# Substitutions in a minibinder against a Nocardia HTH marR-type domain-containing protein

The target is an HTH marR-type domain-containing protein from Nocardia, or possibly one domain of it.

Target sequence: MHVSEPQWLEPDEARTWRAYIDASRLLQGVMERQLSHDSGIGFADFEILVALSEAPDRRLRMADVADRIMTTRGGVSRALARLVRAGWAERVNCEDDGRGVWAVLTDAGWAKLVETAPGHVDTVRRQLFDALSPDEVGQLGDVLSRIVEHLDPAAAQRAAERSRT

Starting binder sequence: MSSLSPKSKRIYYFLEYKMKQEIEYFKANGGKGAPAVKRFFAMFFKVFGKEPDFRKLIEKYFEEFKELLQ

Computed backbone of the complex, before any changes:
């Protein structure tokens, strides 16, 4: 840690930082608006539906959901409550070991995911990937993966394991 | 099939994508977890199988999965 003058960002670093922040905010807004308008759900809601659908038996512990979508347990709890009220998920206590609450995707939740996901994928393609060449997609993926590895190596490892077929 | 609405065709392709993914995950996991995959297909039949085109698609991939159990 420096105890003297801060090491200021170089001009290209400052431009990159601003571009990253702006792109992140714009993309998040586009995703939230699309999901809300088309499907009546939030982005966290959608992420939980996806995470559960990809889990064995469509179930994950609350902590595992939080890790998968990189948010707090409080945030997961609030989003899950919305999904439970809608009938798309349920909470199930673990009877065998008392290890807390499982989040389980219902059949209705699967139907909701199937109805929602194609439109969301179309939006991601139009709003991000259509702006990039194939080489740029690869470069962006590499850079972002290195950043995730730097910030949370355990999360990077879990993400890498999920993307392997 | 080609008579499905545009919305139903998108659903059809997404169902196909997810079933392929489930089977590929099963293969990559060394063929472990057959009961969970059977439950996955049972749920797909229950939720989506009322539409004949979806049912036929699900039957195709369920047969593929069963062949992997041999």
């Amino acid at each position: 840690m420096h105890v003297s003058e801060p090491q200021w960002l170089e001009p290209d670093e400052a431009r990159t930082w601003r571009a990253y922040i702006d792109a992140s905010r714009l993309l998040q807004g586009v995703m939230e608006r699309q999901l809300s308008h088309d499907s009546g759900i939030g982005f966290a809601d959608f992420e939980i539906l996806v995470a559960l659908s990809e889990a064995p038996d469509r179930r994950l512990r609350m902590a595992d959901v939080a890790d998968r979508i990189m948010t707090t347990r409080g945030g997961v709890s609030r989003a899950l409550a919305r999904l439970v009220r809608a009938g798309w998920a349920e909470r199930v206590n673990c009877e065998d070991d008392g290890r807390g609450v499982w989040a389980v995707l219902t059949d209705a939740g699967w139907a909701k995911l199937v109805e929602t996901a194609p439109g969301h994928v179309d939006t991601v393609r139009r709003q991000l990937f259509d702006a990039l060449s194939p080489d740029e997609v690869g470069q962006l993926g590499d850079v972002l993966s290195r950043i995730v590895e730097h910030l949370d190596p355990a999360a990077a490892q879990r993400a890498a394991e999920r993307s392997r077929t | 099939m080609s008579s499905l609405s545009p919305k139903s065709k998108r659903i059809y392709y997404f169902l196909e994508y997810k079933m392929k993914q489930e089977i590929e995950y099963f293969k990559a996991n060394g063929g472990k977890g057959a009961p969970a995959v059977k439950r996955f297909f049972a749920m797909f039949f229950k939720v989506f199988g009322k539409e004949p085109d979806f049912r036929k698609l699900i039957e195709k991939y369920f047969e593929e999965f069963k062949e992997l159990l041999q």

All structures and binding effects described here are predicted by computation, and none has been measured.

## E24N

Substituting E24N in the starting design leaves predicted binding unchanged. Glu24, in the binder's first helix, only grazes target Thr165, and the shorter, neutral asparagine has no stable contact, so there is probably little to lose. The starting design remains the running best.

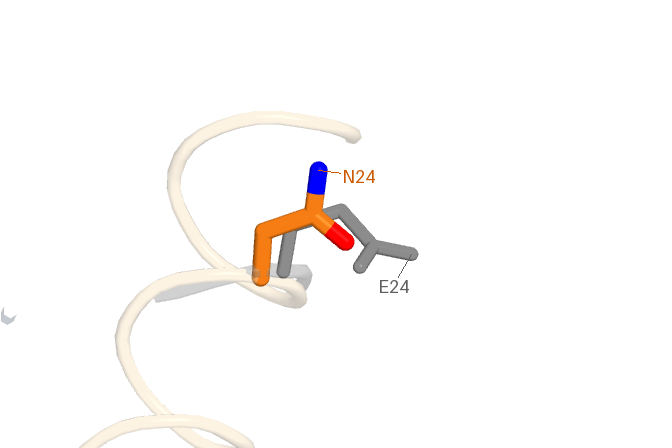
The E24N site, with no target residue near enough to draw; in the close-ups, the old side chain is gray, the new one orange and target residues blue. Dashes in these pictures mark polar contacts in a single prediction; the text goes by what most predictions agree on, which may be fewer bonds.

## R39H

The R39H variant is predicted to bind more weakly and is discarded. Arg39, in the binder's second helix, forms a salt bridge with Asp57 in a target loop. Histidine, shorter and mostly uncharged, makes no lasting contact, and binder Met43 also leaves target Arg58. New contacts elsewhere, including a salt bridge from binder Glu22 to target Arg58, apparently cannot compensate.

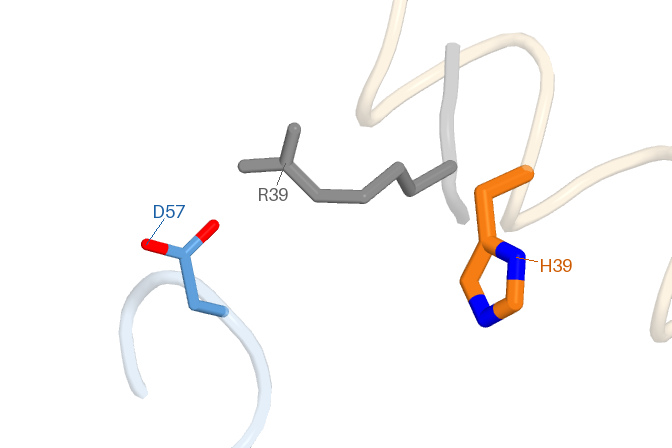
R39H shown with target Asp57.

## F40Y

F40Y ranks far lower than the running best and is dropped. Phe40, in the binder's second helix, rests against target Trp110. Tyrosine adds only a hydroxyl, which may be hard to fit or to hydrogen-bond here, but the modelled complex is too uncertain to show a cause.

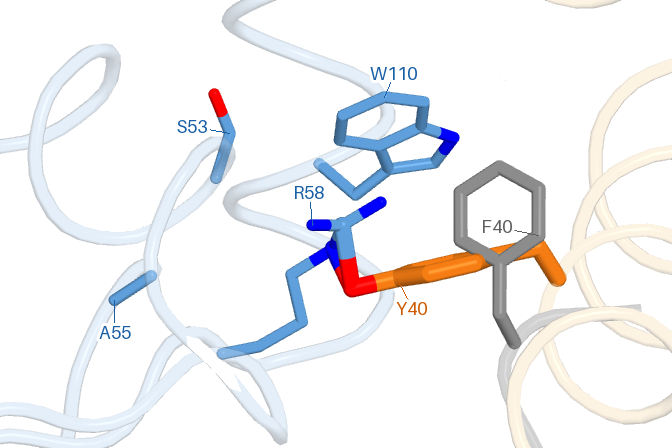
F40Y shown with target Ser53, Ala55, Arg58 and Trp110.

## F48A

F48A is predicted to be strongly deleterious and is not kept. In the binder's second helix, Phe48 covers Ala111 and Val114 on a target helix. The variant has no reliable placement on the target. A plausible explanation is that alanine removes the ring's nonpolar packing while offering no other interaction in return.

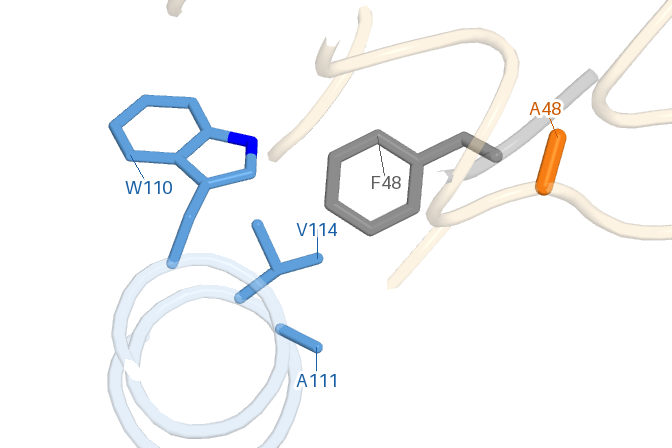
F48A shown with target Trp110, Ala111 and Val114.

## R10V, F14S and F44D

Together, R10V, F14S and F44D reduce predicted binding, and none is carried forward. In the binder's first helix, Val10 still touches target Pro118 but loses arginine's hydrogen bond to that residue's backbone and its salt bridge with target Asp122. Phe14 lies across target Val114, Ala117 and Pro118; the much smaller serine gives up Ala117 and hydrogen-bonds to the Val114 backbone.

In the binder's second helix, Asp44 hydrogen-bonds to target Trp110 where phenylalanine packed against it. Binder Phe40 gains target Arg58, while binder Ile11 and Lys18 lose target Val114 and Glu54, respectively. Reduced nonpolar coverage may contribute, but no single substitution can be blamed.

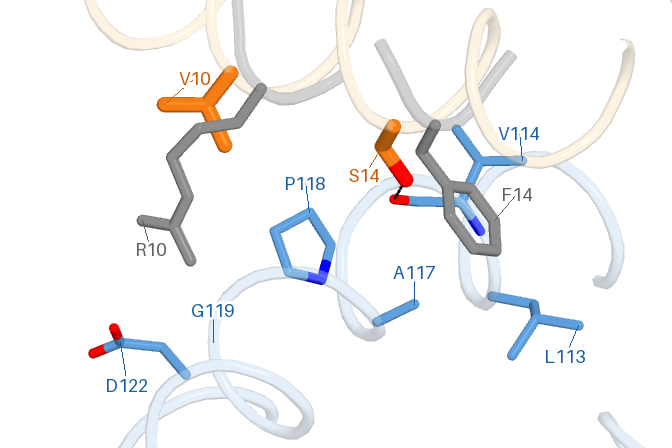
F14S and R10V shown with target Leu113, Val114, Ala117, Pro118, Gly119 and Asp122.

## I11L

With I11L, the design ranks far worse, so isoleucine is retained. Ile11, in the binder's first helix, sits against target Val114. Leucine has the same size and a similar hydrophobicity but branches farther from the backbone. Shape may therefore matter, although the variant yields no trustworthy model with which to test that idea.

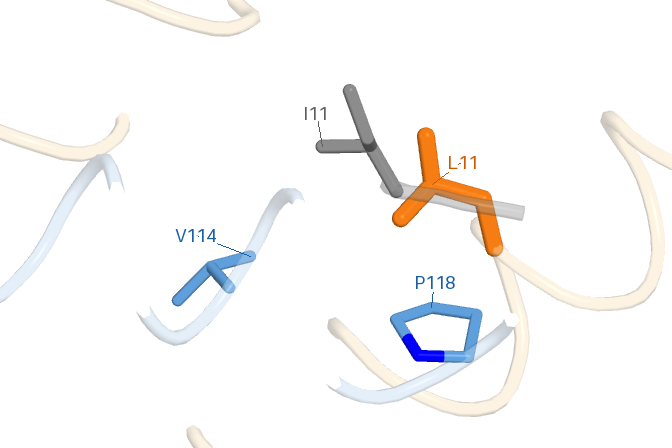
I11L shown with target Val114 and Pro118.

## F44V

F44V is predicted to be neutral and is not adopted. Valine keeps the second helix's contact with target Trp110, suggesting that binder position 44 needs no aromatic ring. The neighbors rearrange: binder Leu15 and Phe48 gain Trp110, Leu15 leaves target Val114, and binder Ile11 moves from Val114 to target Glu115. The salt bridge between binder Lys18 and target Glu54 also disappears, without an evident net cost.

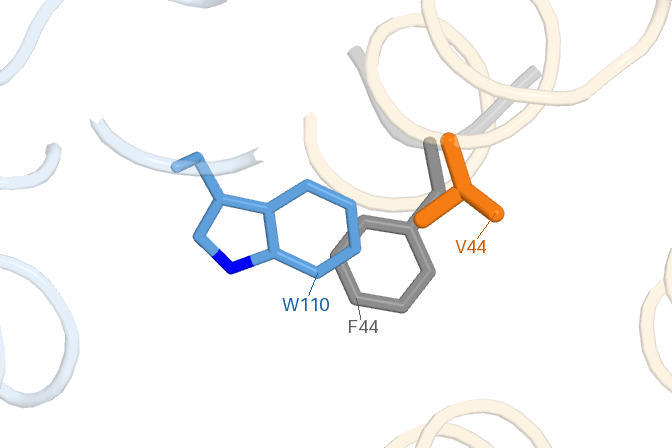
F44V shown with target Trp110.

## R10S

The R10S variant ranks level with the starting design, which stays the running best. Binder Ser10 still touches target Pro118, but has neither the hydrogen bond to its backbone nor the salt bridge with target Asp122. These polar contacts appear dispensable, perhaps because water competes for them. Their loss is thus unlikely to explain the earlier triple variant by itself.

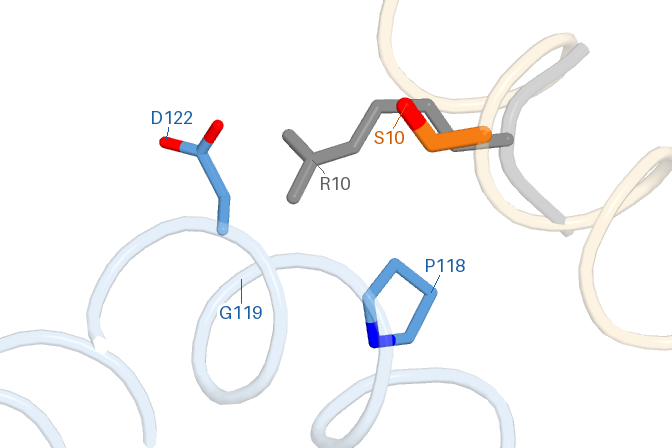
R10S shown with target Pro118, Gly119 and Asp122.

## F44T

The F44T variant is predicted to bind more tightly and becomes the running best. Binder Thr44 replaces the ring's packing with a hydrogen bond to target Trp110. Binder Phe40 gains target Arg58 and binder Val47 gains Trp110, although binder Ile11 loses target Val114.

Threonine is shaped much like valine, which brought no gain, so its hydroxyl is the likely advantage, as a partner for the tryptophan's indole NH. Aspartate also bonded to Trp110, but it carried a charge and came with other substitutions, making it a poor comparison.

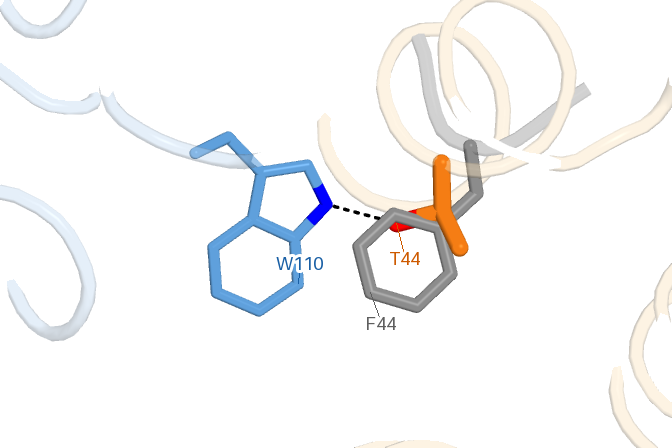
F44T shown with target Trp110.

## K18R

Adding K18R improves predicted binding, and this variant becomes the running best. Lys18, in the binder's first helix, forms a salt bridge with target Glu54 and leans on target Trp110. Arginine gives up the bridge but keeps Trp110, and it lies against target Ser53, hydrogen-bonding to both its side chain and its backbone. Binder Ile11 also regains target Val114. The broad guanidinium group can donate hydrogen bonds in several directions, which probably outweighs its closeness to the like charge of target Arg58.

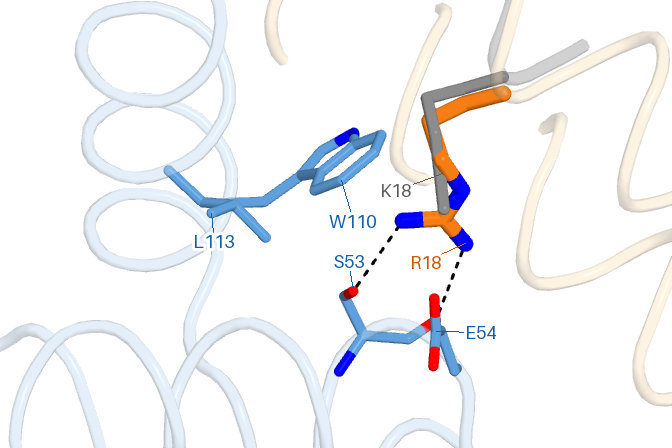
K18R shown with target Ser53, Glu54, Trp110 and Leu113.

## E24R

E24R ranks no higher or lower than the running best and is set aside. Binder Glu24 has no persistent contact in this background, and arginine merely brushes Thr165 at the target's C-terminal end. That a charge reversal has no clear effect suggests the position lies outside the working interface.

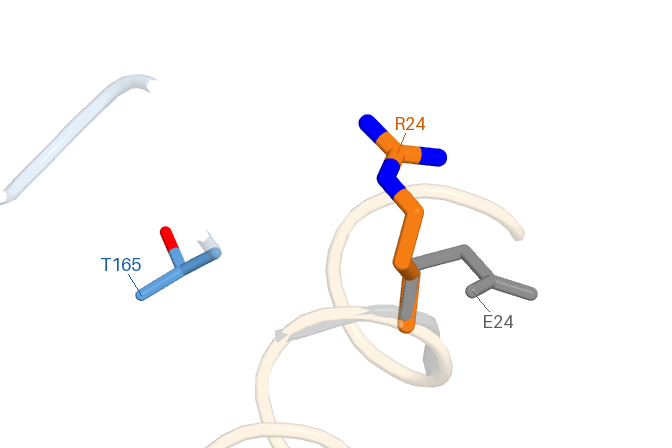
E24R shown with target Thr165.

## A28H, N29S and R39K

Predicted binding is unchanged by A28H, N29S and R39K together, and the running best stands. In the binder's first helix, His28 keeps alanine's contact with target Thr165 and adds a hydrogen bond to its backbone, while Ser29 loses asparagine's faint touch there. In the second helix, Lys39 preserves the salt bridge with target Asp57. Set beside R39H, this suggests that a long, positive side chain is what binder position 39 needs, though offsetting effects cannot be excluded.

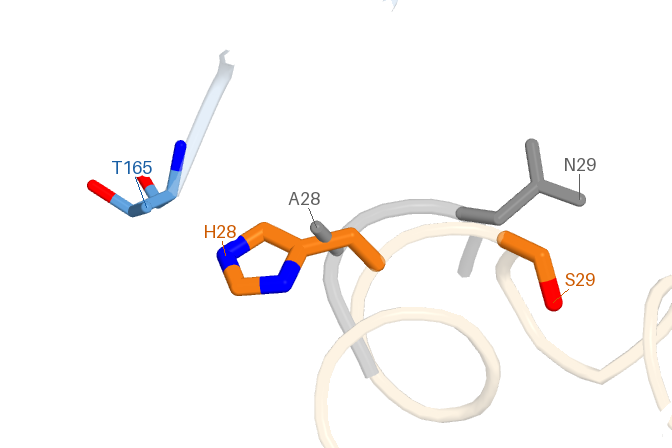
A28H and N29S shown with target Thr165.

## R10M, A36F and M43I

The combination of R10M, A36F and M43I ranks lower and is discarded. Binder Met10 touches target Pro118, which is all Arg10 does in the running best. In the binder's second helix, Phe36 extends alanine's contact with target Pro56 to Asp57, whereas Ile43 keeps target Arg58 but loses the contact methionine made with target Trp110.

Target Arg58 also parts from binder Phe40, from its salt bridge with binder Glu22, and from the like charge of binder Arg18. Poorer packing around Trp110 and Arg58 is a plausible cause, but the substitutions are not separated.

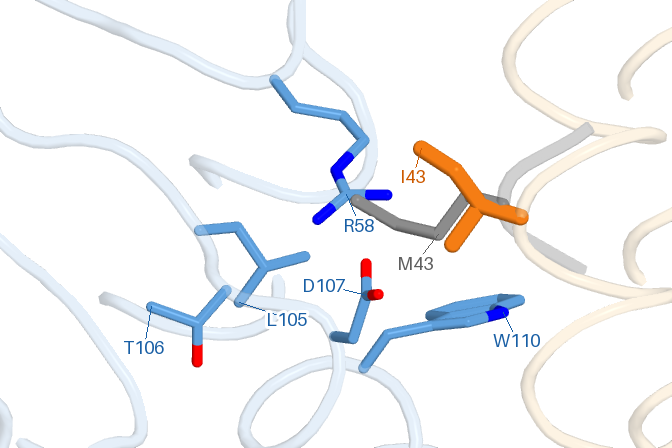
M43I shown with target Arg58, Leu105, Thr106, Asp107 and Trp110.

## Y25F

Y25F is predicted to be neutral and is not retained. At this position in the binder's first helix, either ring makes only glancing contact with target Thr165, so the hydroxyl seems to contribute little. Binder Ala36 loses target Pro56 without apparent penalty.

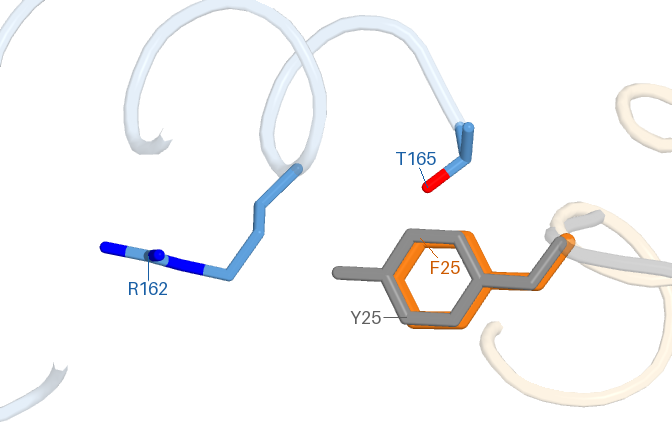
Y25F shown with target Arg162 and Thr165.

## F40Y alongside Arg18 and Thr44

In the running best, which now carries K18R and F44T, F40Y reduces predicted binding and is again dropped. Binder Phe40 touches target Arg58 and Trp110, but tyrosine holds only Trp110. Binder Arg18 is no longer near the like charge of Arg58, yet this brings no net benefit. The penalty is smaller than in the starting design, but both results suggest that the site accommodates a hydroxyl poorly.

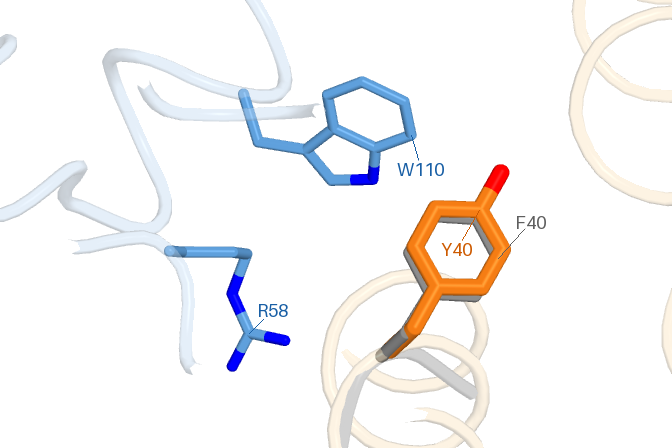
F40Y shown with target Arg58 and Trp110.

## A28Q

The A28Q variant ranks about the same as the running best, which is kept. Binder Ala28 rests on target Thr165, whereas the longer glutamine only skims target Arg164. Chain ends are often mobile, which may explain why contacts with this tail count for little.

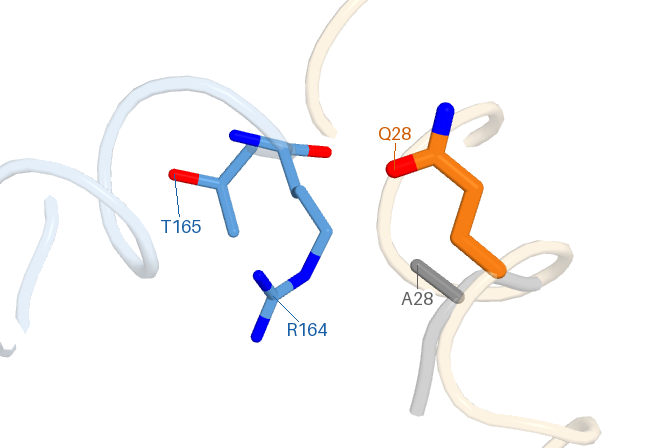
A28Q shown with target Arg164 and Thr165.

## R10K, P35D and F48Q

The variant combining R10K, P35D and F48Q is predicted to bind more tightly and becomes the running best. Binder Lys10 keeps target Pro118 and restores a salt bridge with target Asp122. Position 35, in the binder's second helix, has no stable target contact as either proline or aspartate, so any effect there is probably indirect. Binder Gln48 trades phenylalanine's packing against target Trp110, Ala111 and Val114 for a hydrogen bond to Trp110, and binder Ala36 leaves target Pro56.

No substitution can take sole credit. Position 48 can, however, do without a ring in this background, perhaps because glutamine, unlike alanine, supplies a replacement interaction.

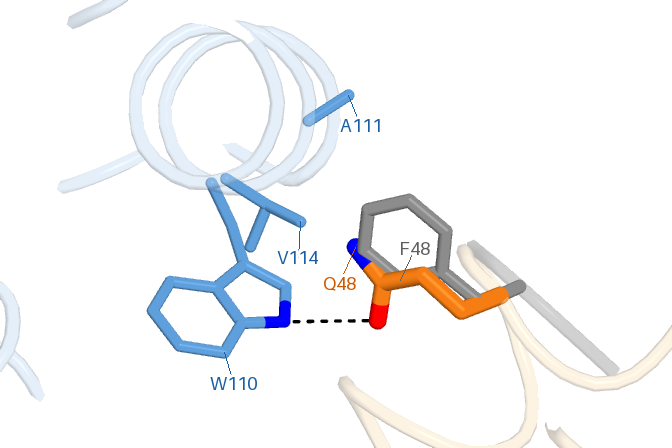
F48Q shown with target Trp110, Ala111 and Val114.

## E24D

E24D leaves predicted binding unchanged and is not carried forward. Shortening the acidic side chain removes a marginal contact with target Thr165. Binder Lys10 settles against target Asp122 and binder Gln48 against target Val114, with no evident gain. As with asparagine and arginine, binder position 24 appears indifferent to the change.

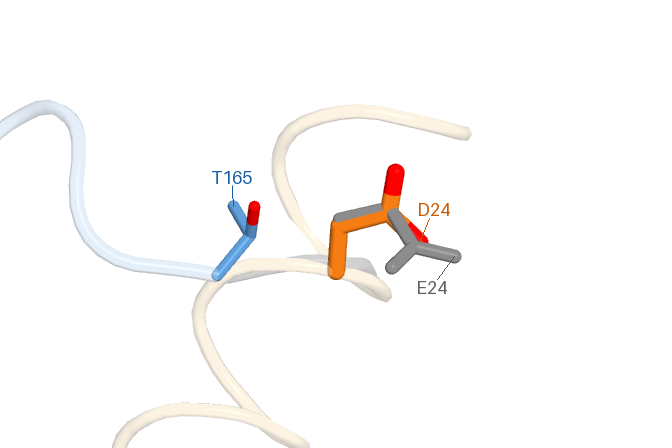
E24D shown with target Thr165.

## Y25W

With Y25W, the design ranks neither better nor worse, and the running best stands. Binder Tyr25 lies against target Thr165, and the larger tryptophan also reaches target Pro56. Binder Ala36 regains Pro56 and forms a backbone hydrogen bond with target Arg58. The contacts do not explain why these additions bring no benefit.

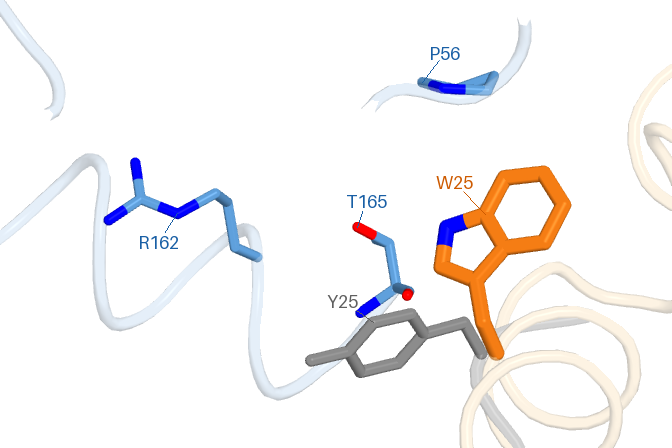
Y25W shown with target Pro56, Arg162 and Thr165.

## The final design

The best design overall carries R10K, K18R, P35D, F44T and F48Q. It ranks far higher than the starting design, and its interface is predicted with confidence.

Final binder sequence: MSSLSPKSKKIYYFLEYRMKQEIEYFKANGGKGADAVKRFFAMTFKVQGKEPDFRKLIEKYFEEFKELLQ

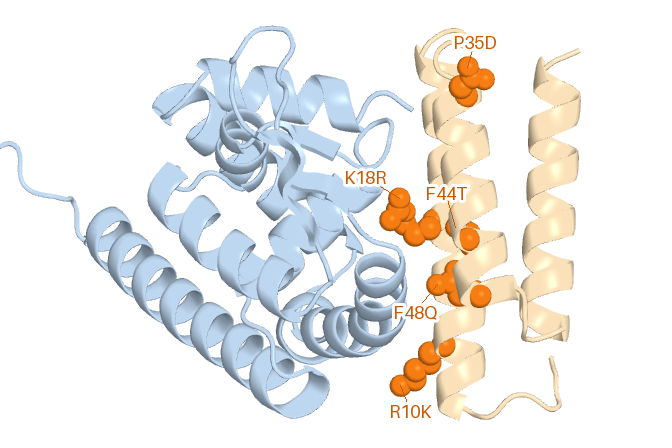
The final complex, with the target pale blue, the binder pale orange and side chains that differ from the start as orange spheres.

## What the target wants from a binder

The predictions favor a binder that surrounds target Trp110 with both nonpolar and polar side chains. Binder Phe40, Met43 and Val47 supply the packing, while the uncharged Thr44 and Gln48 supply hydrogen bonds. The evidence for threonine comes from a single substitution, and that for glutamine only from a combination. At binder position 18, arginine is preferred to lysine, probably because it engages target Ser53 as well as Trp110.

Binder Ile11, Phe14 and Leu15 provide nonpolar cover for target Val114, with Phe14 extending to target Ala117 and Pro118. Around this core, the predictions favor a long, positive side chain at binder position 39, facing target Asp57. The final model also pairs binder Lys46 with target Asp107 and binder Glu22 with target Arg58, though neither binder residue was varied. Binder Lys10 pairs with target Asp122, but the tolerance of serine suggests that this bridge is optional.

The substitutions to avoid, on these predictions, are leucine at binder position 11, histidine at 39, tyrosine at 40 and alanine at 48. Serine at 14 and isoleucine at 43 are suspect, although each was tried only in combination. Changes at binder positions 24, 25, 28 and 29, near the target's tail, offer no predicted gain.